Interviewer: The target is an aminoacyl-tRNA synthetase class I anticodon-binding domain-containing protein from a Dehalococcoidales bacterium, possibly just one domain of it.

Target sequence: MSTTVNALEKTLGCLKGSESFDHDSLEQSLRPLAEELGLKAGQLFGAIRVAVTGLTVSPPLFETMMVLGRKKCLERLEKAITKLSCMEK

Starting nanobody: EVQLVESGGGLVQPGGSLRLSCAASGRTLSVLMQGWYRQAPGKGRELVAGILFERNKTGYADSVKGRFTISRDNAKNTLYLQMNSLRPEDTAVYYCAFYDFNRDRFNFVFVTYWGQGTLVTVSS

A model of the two together, with the target as the first chain:
Amino acid sequence: MSTTVNALEKTLGCLKGSESFDHDSLEQSLRPLAEELGLKAGQLFGAIRVAVTGLTVSPPLFETMMVLGRKKCLERLEKAITKLSCMEK
Amino acid sequence: EVQLVESGGGLVQPGGSLRLSCAASGRTLSVLMQGWYRQAPGKGRELVAGILFERNKTGYADSVKGRFTISRDNAKNTLYLQMNSLRPEDTAVYYCAFYDFNRDRFNFVFVTYWGQGTLVTVSS
């Protein structure tokens, strides 16, 4: 399993379980996740940014996620995981 | 140069309403997102409402959802925040922000424009 696919799957699970979807809540959930995965925060956030926005450079990630909403973010994460898993095979 | 000027703040009683405006002057190229932030005394600045240019998708912090409405008037290049059912906890300086994706001679550059802020005080 690639590091990116694993990271996005863990992110998906973390976000499904969160009560709030705002900047502080997202950072509070995802920064420790990066540490757990042995990634720098920028590595994890970069993968999420591409999955959610399709861009490597964008407006602030967590604010963008809040505006986009939980449902759309989860949908885009799921699509990215599926796509990356297929490309690995 | 883009300048953002907020207006509409003031003193209001709990349960009251205010409408904030953020007028932009100068030229933007591709504003991807706009938002209203607030900063209460002794606290950090937080996004309370945002609007994405794509499909005009709006989003709100849980603390204001159902009470605040963000909107914009593209002809006037103005962003609005309608604030209803105001509470003492909404007391803060409110700032607007435009996230512009601009082009420097050979590169794309994100530029964030901030207004000076407008004070909203909710007190009986």

With each chain numbered sequentially, how does the nanobody sit?

Designer: It covers the target's V57 to P60 loop and neighbouring helical residues. The binder's L32, M33, Y99 and F110 gather around target P59, and its framework residues Y37 and L47 rest against E63. In CDR2, L52 lies on target V67 and L68, while K57 touches L68 and hydrogen-bonds to the V67 backbone. All structures and effects on binding here are computational predictions, not measurements.

Interviewer: The first candidate changes CDR2: G to S at position 50 and L to R at 52. What happens?

Designer: G50 grazes target V67, and L52 sits on V67 and L68. Predicted binding is far weaker, with no reliable pose. A charged arginine plausibly suits that greasy patch poorly, though the serine may contribute too.

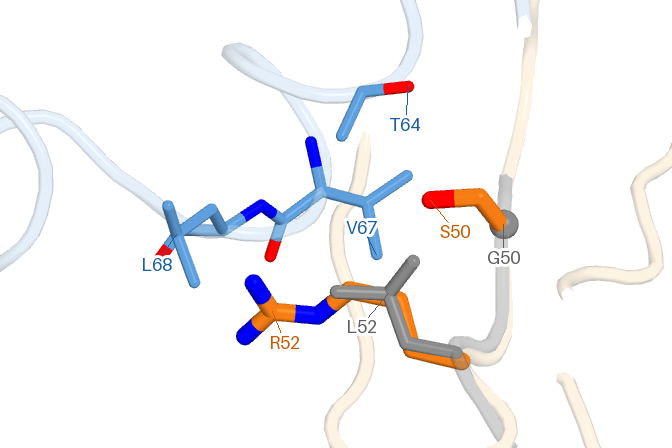
Binder substitutions L52R and G50S, overlaid on the earlier pose near T64, V67 and L68, with old side chains gray, new ones orange and target residues blue. Throughout, dashed lines are the polar contacts of just the one model drawn; only those that persist from model to model count as bonds in the text.

Interviewer: What about L to M at 52, K to M at 57, T to M at 58 and G to K at 59?

Designer: Binder L52 and K57 engage target V67 and L68, while T58 brushes V67 and G59 brushes M66 and V67. The modelled interaction gets much weaker, and placement becomes uncertain. Lysine may crowd the glycine's space, but the effects can't be separated.

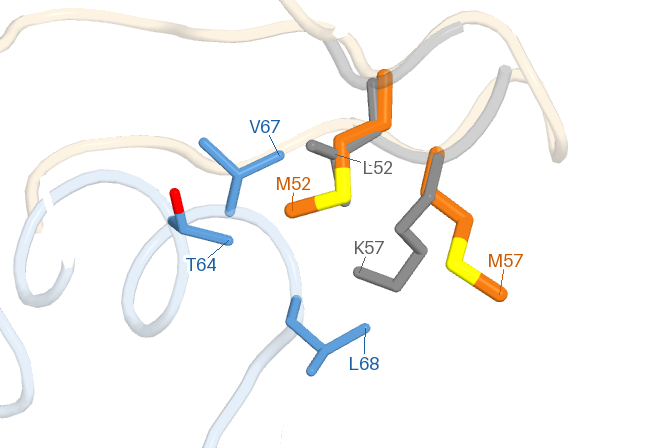
Binder L52M and K57M, overlaid on the earlier pose near target T64, V67 and L68.

Interviewer: And F to R at position 110, in CDR3?

Designer: F110 lies against target V57, S58 and P59. The substitution is predicted to strengthen binding, so this becomes the running best. R110 hydrogen-bonds to the S58 backbone, and binder F101 gains contact with V57. The arginine may satisfy an exposed backbone group while another residue covers the valine.

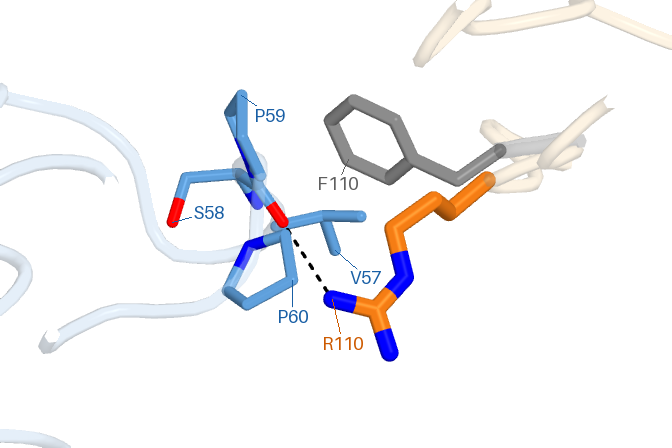
Binder F110R beside target V57, S58, P59 and P60.

Interviewer: From there, take T to D at 58, G to D at 59, Y to R at 99 and R to P at 110.

Designer: Binder 58 and 59 skim the target helix, Y99 rests on P59 and P60, and R110 bonds to S58. This set is expected to hurt badly, and no dependable pose emerges. Proline cannot donate that hydrogen bond, and three new charges arrive near largely nonpolar surface, so there are several suspects.

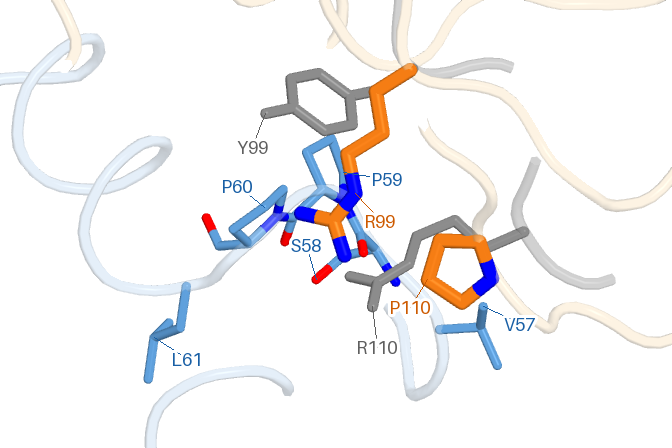
Binder R110P and Y99R, overlaid on the earlier pose along target V57 to L61.

Interviewer: How about L to I at 32, G to T at 50, E to D at 54 and Y to R at 99?

Designer: L32 and Y99 share target P59, G50 is just within reach of V67, and E54 forms a salt bridge with R76. Predicted binding is much weaker, without a trustworthy pose. Losing the ring over the prolines or shortening the acid could each matter.

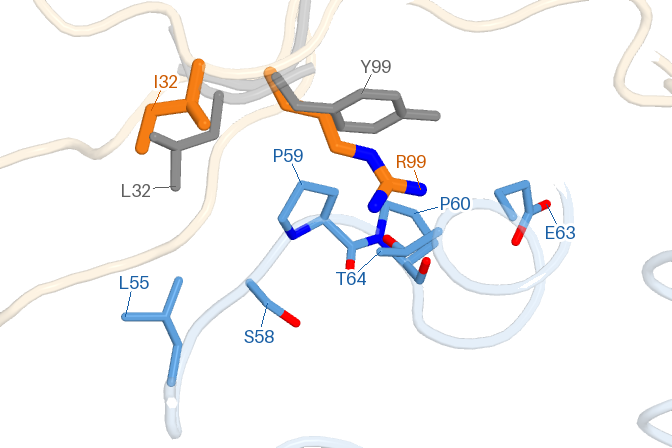
Binder Y99R and L32I, overlaid on the earlier pose near target L55, P59, P60 and E63.

Interviewer: What does L to I at position 52 do alone?

Designer: The leucine contacts target V67 and L68, and replacing it is expected to reduce affinity. Isoleucine keeps both contacts, but the binder loses its E54 salt bridge and K57 hydrogen bond. Branching nearer the backbone may nudge CDR2 in this design.

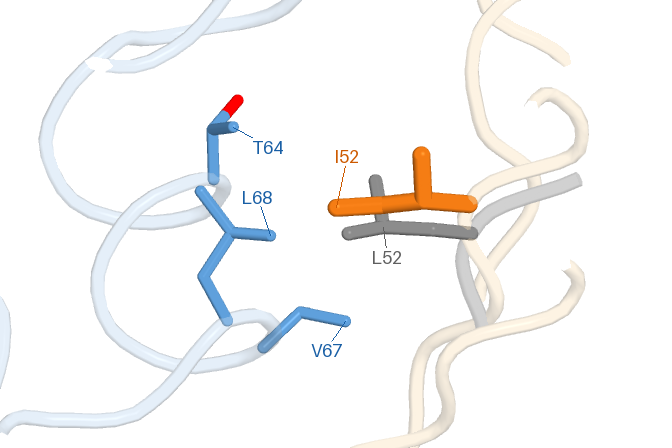
Binder L52I beside target T64, V67 and L68.

Interviewer: And E to A at 54 with G to A at 59?

Designer: Binder E54 pairs with target R76, and G59 lightly touches M66 and V67. Together they are predicted to weaken binding greatly, leaving the pose unresolved. Alanine cannot make the salt bridge, and even a methyl group might crowd position 59.

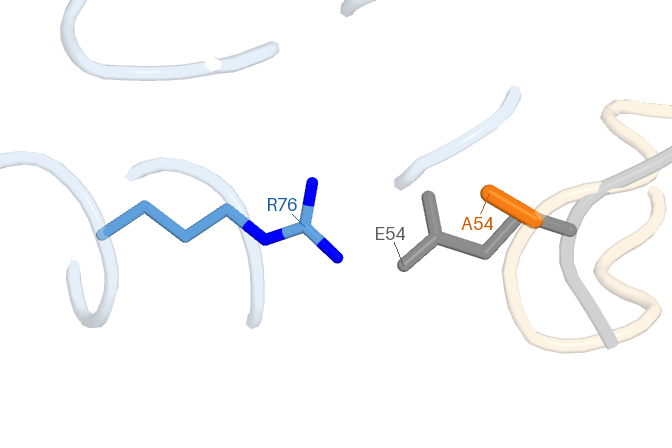
Binder E54A, overlaid on the earlier pose near target R76.

Interviewer: Next comes G to I at 50 with F to S at 108.

Designer: G50 sits at the edge of target V67, and F108 leans on V57. The modelled interaction gets far weaker, with no convincing placement. Isoleucine may not fit, or serine may leave the valine too exposed.

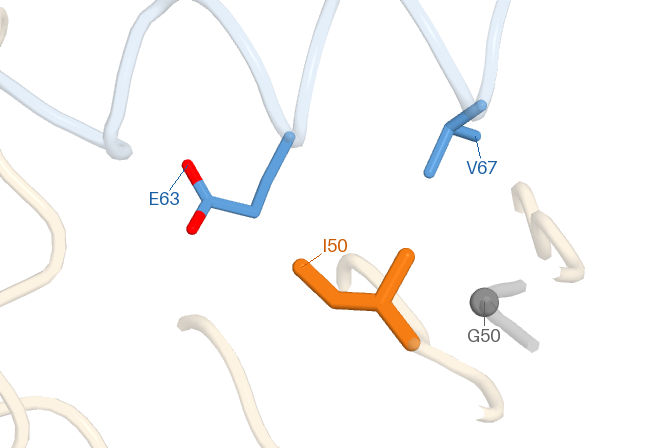
Binder G50I beside target E63 and V67.

Interviewer: What of L to I at 32, G to S at 59, F to G at 101 and F to L at 108?

Designer: L32 meets target P59, binder G59 skims the helix, and both phenylalanines cover V57, with F101 also reaching S58. This is expected to reduce affinity sharply, and the pose is unreliable. Removing two rings probably thins the cover on the loop, although neither is tested alone.

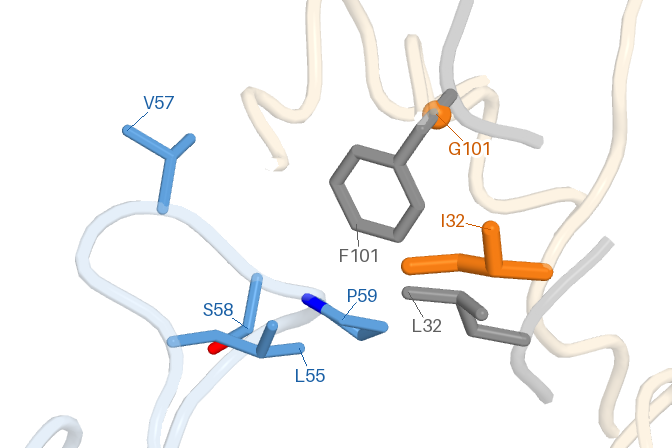
Binder L32I and F101G beside target L55, V57, S58 and P59.

Interviewer: And just Y to K at position 99?

Designer: The tyrosine lies on target P59 and P60, and without it predicted binding is weaker. K99 gains a salt bridge to E63, Y37 hydrogen-bonds to E63, and L52 reaches T64. However, the E54 bridge and K57 hydrogen bond disappear, and binder R110 approaches the like-charged target R49. The new charge pair apparently cannot make up for the lost ring and these shifts.

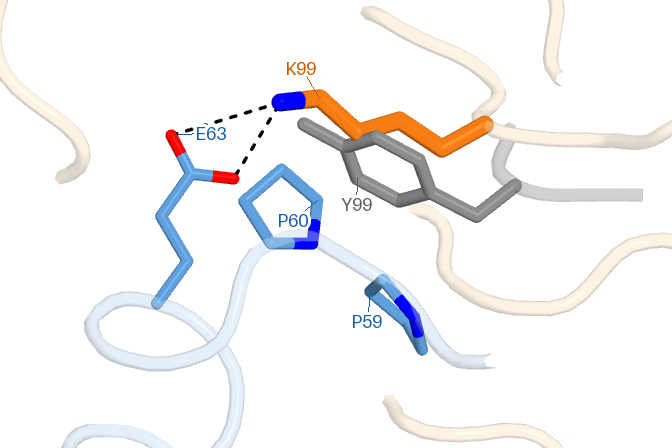
Binder Y99K beside target P59, P60 and E63.

Interviewer: Consider E to D at 54, T to A at 58, Y to L at 99 and F to L at 101.

Designer: In order, those touch target R76, V67 faintly, the two prolines, and V57 with S58. The combination is expected to hurt greatly and yields no credible pose. Leucines stay hydrophobic but may lack the broad faces that the loop seems to favor.

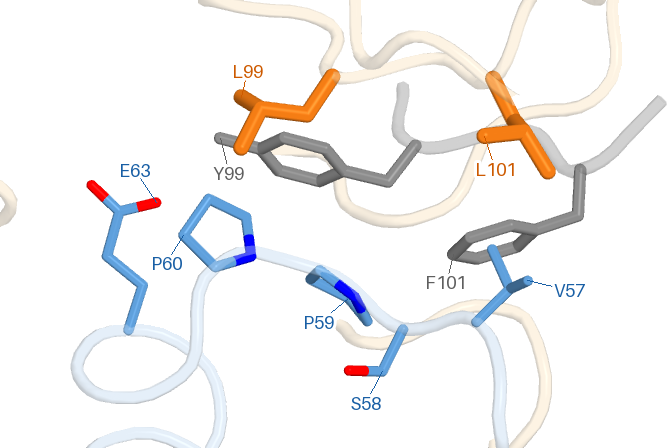
Binder Y99L and F101L beside target V57 to P60 and E63.

Interviewer: What about reversing a charge, E to R at position 54?

Designer: E54 bridges to target R76, and the reversal is predicted to weaken binding. R54 now puts a positive charge near R76, and binder K57 loses its hydrogen bond. Attraction giving way to repulsion is the likely cause.

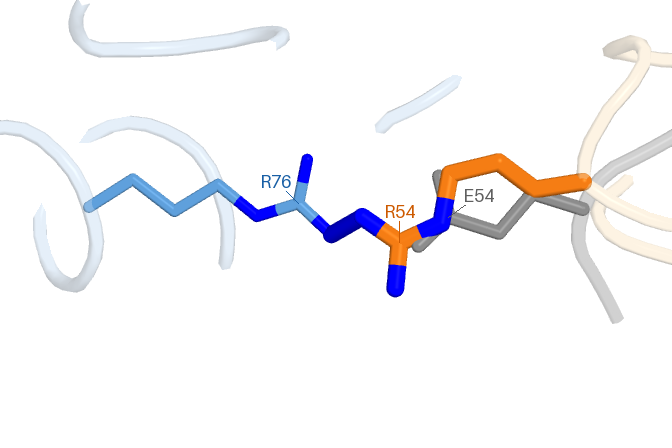
Binder E54R beside target R76.

Interviewer: Then K to I at 57 with F to P at 108?

Designer: Binder K57 bonds to the V67 backbone and touches L68, while F108 contacts target V57. Predicted binding is stronger, and both substitutions enter the running best. I57 lies against target L68 and K72, and P108 only grazes V57. Removing a positive charge near K72 and R76 may outweigh the lost hydrogen bond, or proline may steady CDR3.

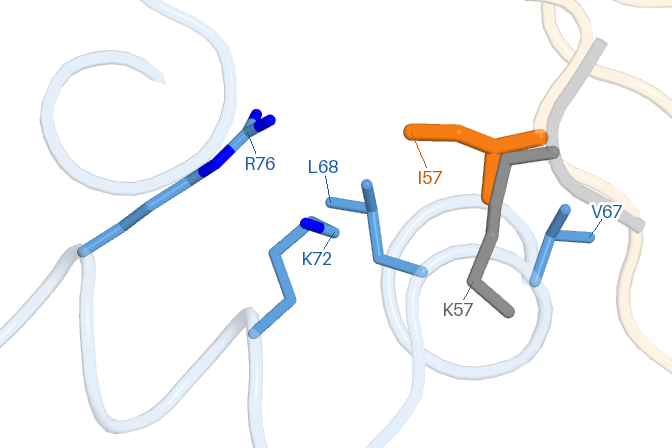
Binder K57I beside target V67, L68, K72 and R76.

Interviewer: On that background, take G to R at 50, G to L at 59, F to V at 101 and R to G at 110.

Designer: The glycines skim the target helix, F101 covers V57, and R110 now rests on P60. The modelled interaction gets much weaker, with no settled pose. Adding bulk against the helix while stripping it from the loop could spoil both patches.

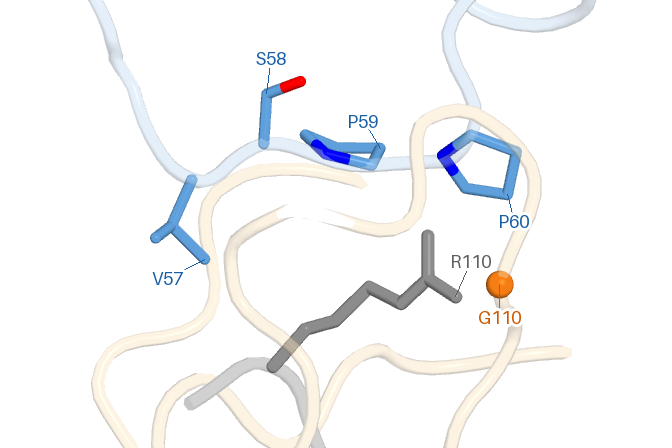
Binder R110G, overlaid on the earlier pose along target V57 to P60.

Interviewer: What about L to D at 29, R to E at 55, D to Q at 100 and R to V at 110?

Designer: Only R110 has a steady target contact, with P60. This set is expected to enhance affinity and becomes the running best. E55 forms salt bridges with target K72 and R76, V110 nestles against V57 and S58, and binder M33 gains contact with V67. D29 and Q100 make no lasting contact. Matching the basic patch is an appealing explanation, but no substitution is isolated.

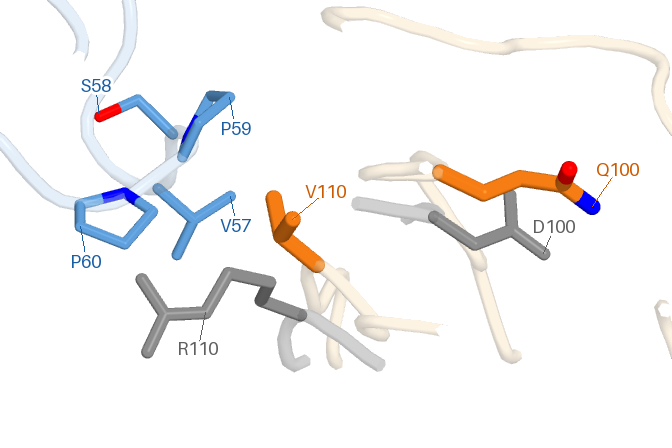
Binder R110V and D100Q beside target V57 to P60.

Interviewer: And L to I at 32 with Y to D at 99?

Designer: Both old residues touch target P59, and Y99 also covers P60. The pair is expected to hurt. I32, D99 and now V110 contact P59, but position 99 loses P60 and E55 loses its bridge to K72. A small acid is probably a poor replacement for the ring, though I32 may share responsibility.

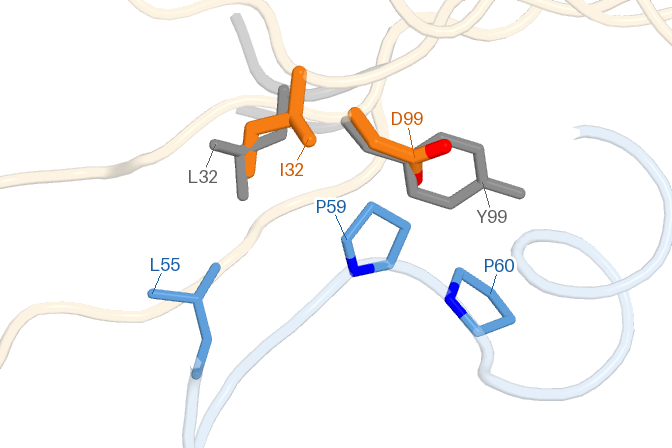
Binder Y99D and L32I beside target L55, P59 and P60.

Interviewer: How does L to I at position 52 fare on this background?

Designer: L52 here touches target T64, V67 and L68. Predicted binding is about the same, and the running best stays. I52 keeps V67 and L68, binder M33 picks up T64, and the bridges from E54 to R76 and E55 to K72 vanish. The contacts don't explain why isoleucine is tolerated now but not earlier.

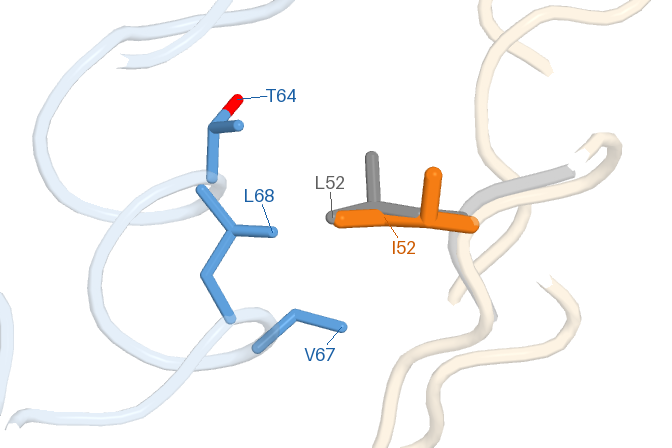
Binder L52I in the later background, beside target T64, V67 and L68.

Interviewer: Which design comes out best overall?

Designer: The one carrying L to D at 29, R to E at 55, K to I at 57, D to Q at 100, F to P at 108 and F to V at 110, by way of arginine. Its predicted binding is far stronger than the starting design's, with moderate confidence in the interface.

Final sequence: EVQLVESGGGLVQPGGSLRLSCAASGRTDSVLMQGWYRQAPGKGRELVAGILFEENITGYADSVKGRFTISRDNAKNTLYLQMNSLRPEDTAVYYCAFYQFNRDRFNPVVVTYWGQGTLVTVSS

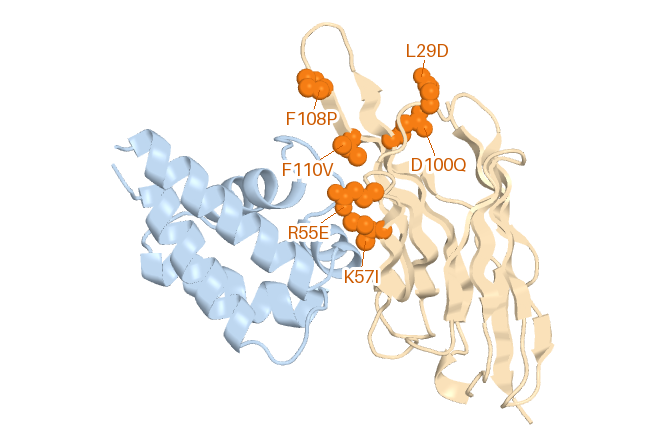
The final complex, with the target pale blue, the binder pale orange and side chains that differ from the start as orange spheres.

Interviewer: So what does this target want from a binder?

Designer: The predictions favor nonpolar cover on the target's V57 to P60 loop, from binder L32, M33, Y99, F101 and V110, although arginine also serves at 110. Along the helix, they favor hydrophobic residues at binder 52 and 57 against V67 and L68, with Y37 and L47 resting on E63. Facing target K72 and R76, they favor acids at binder 54 and 55.

They argue against a positive charge at binder 54 and against trading the ring at 99 for a charged side chain. Every candidate that enlarges binder G50 or G59 is predicted to bind far more weakly, so keeping both glycines looks prudent, though neither is ever changed alone.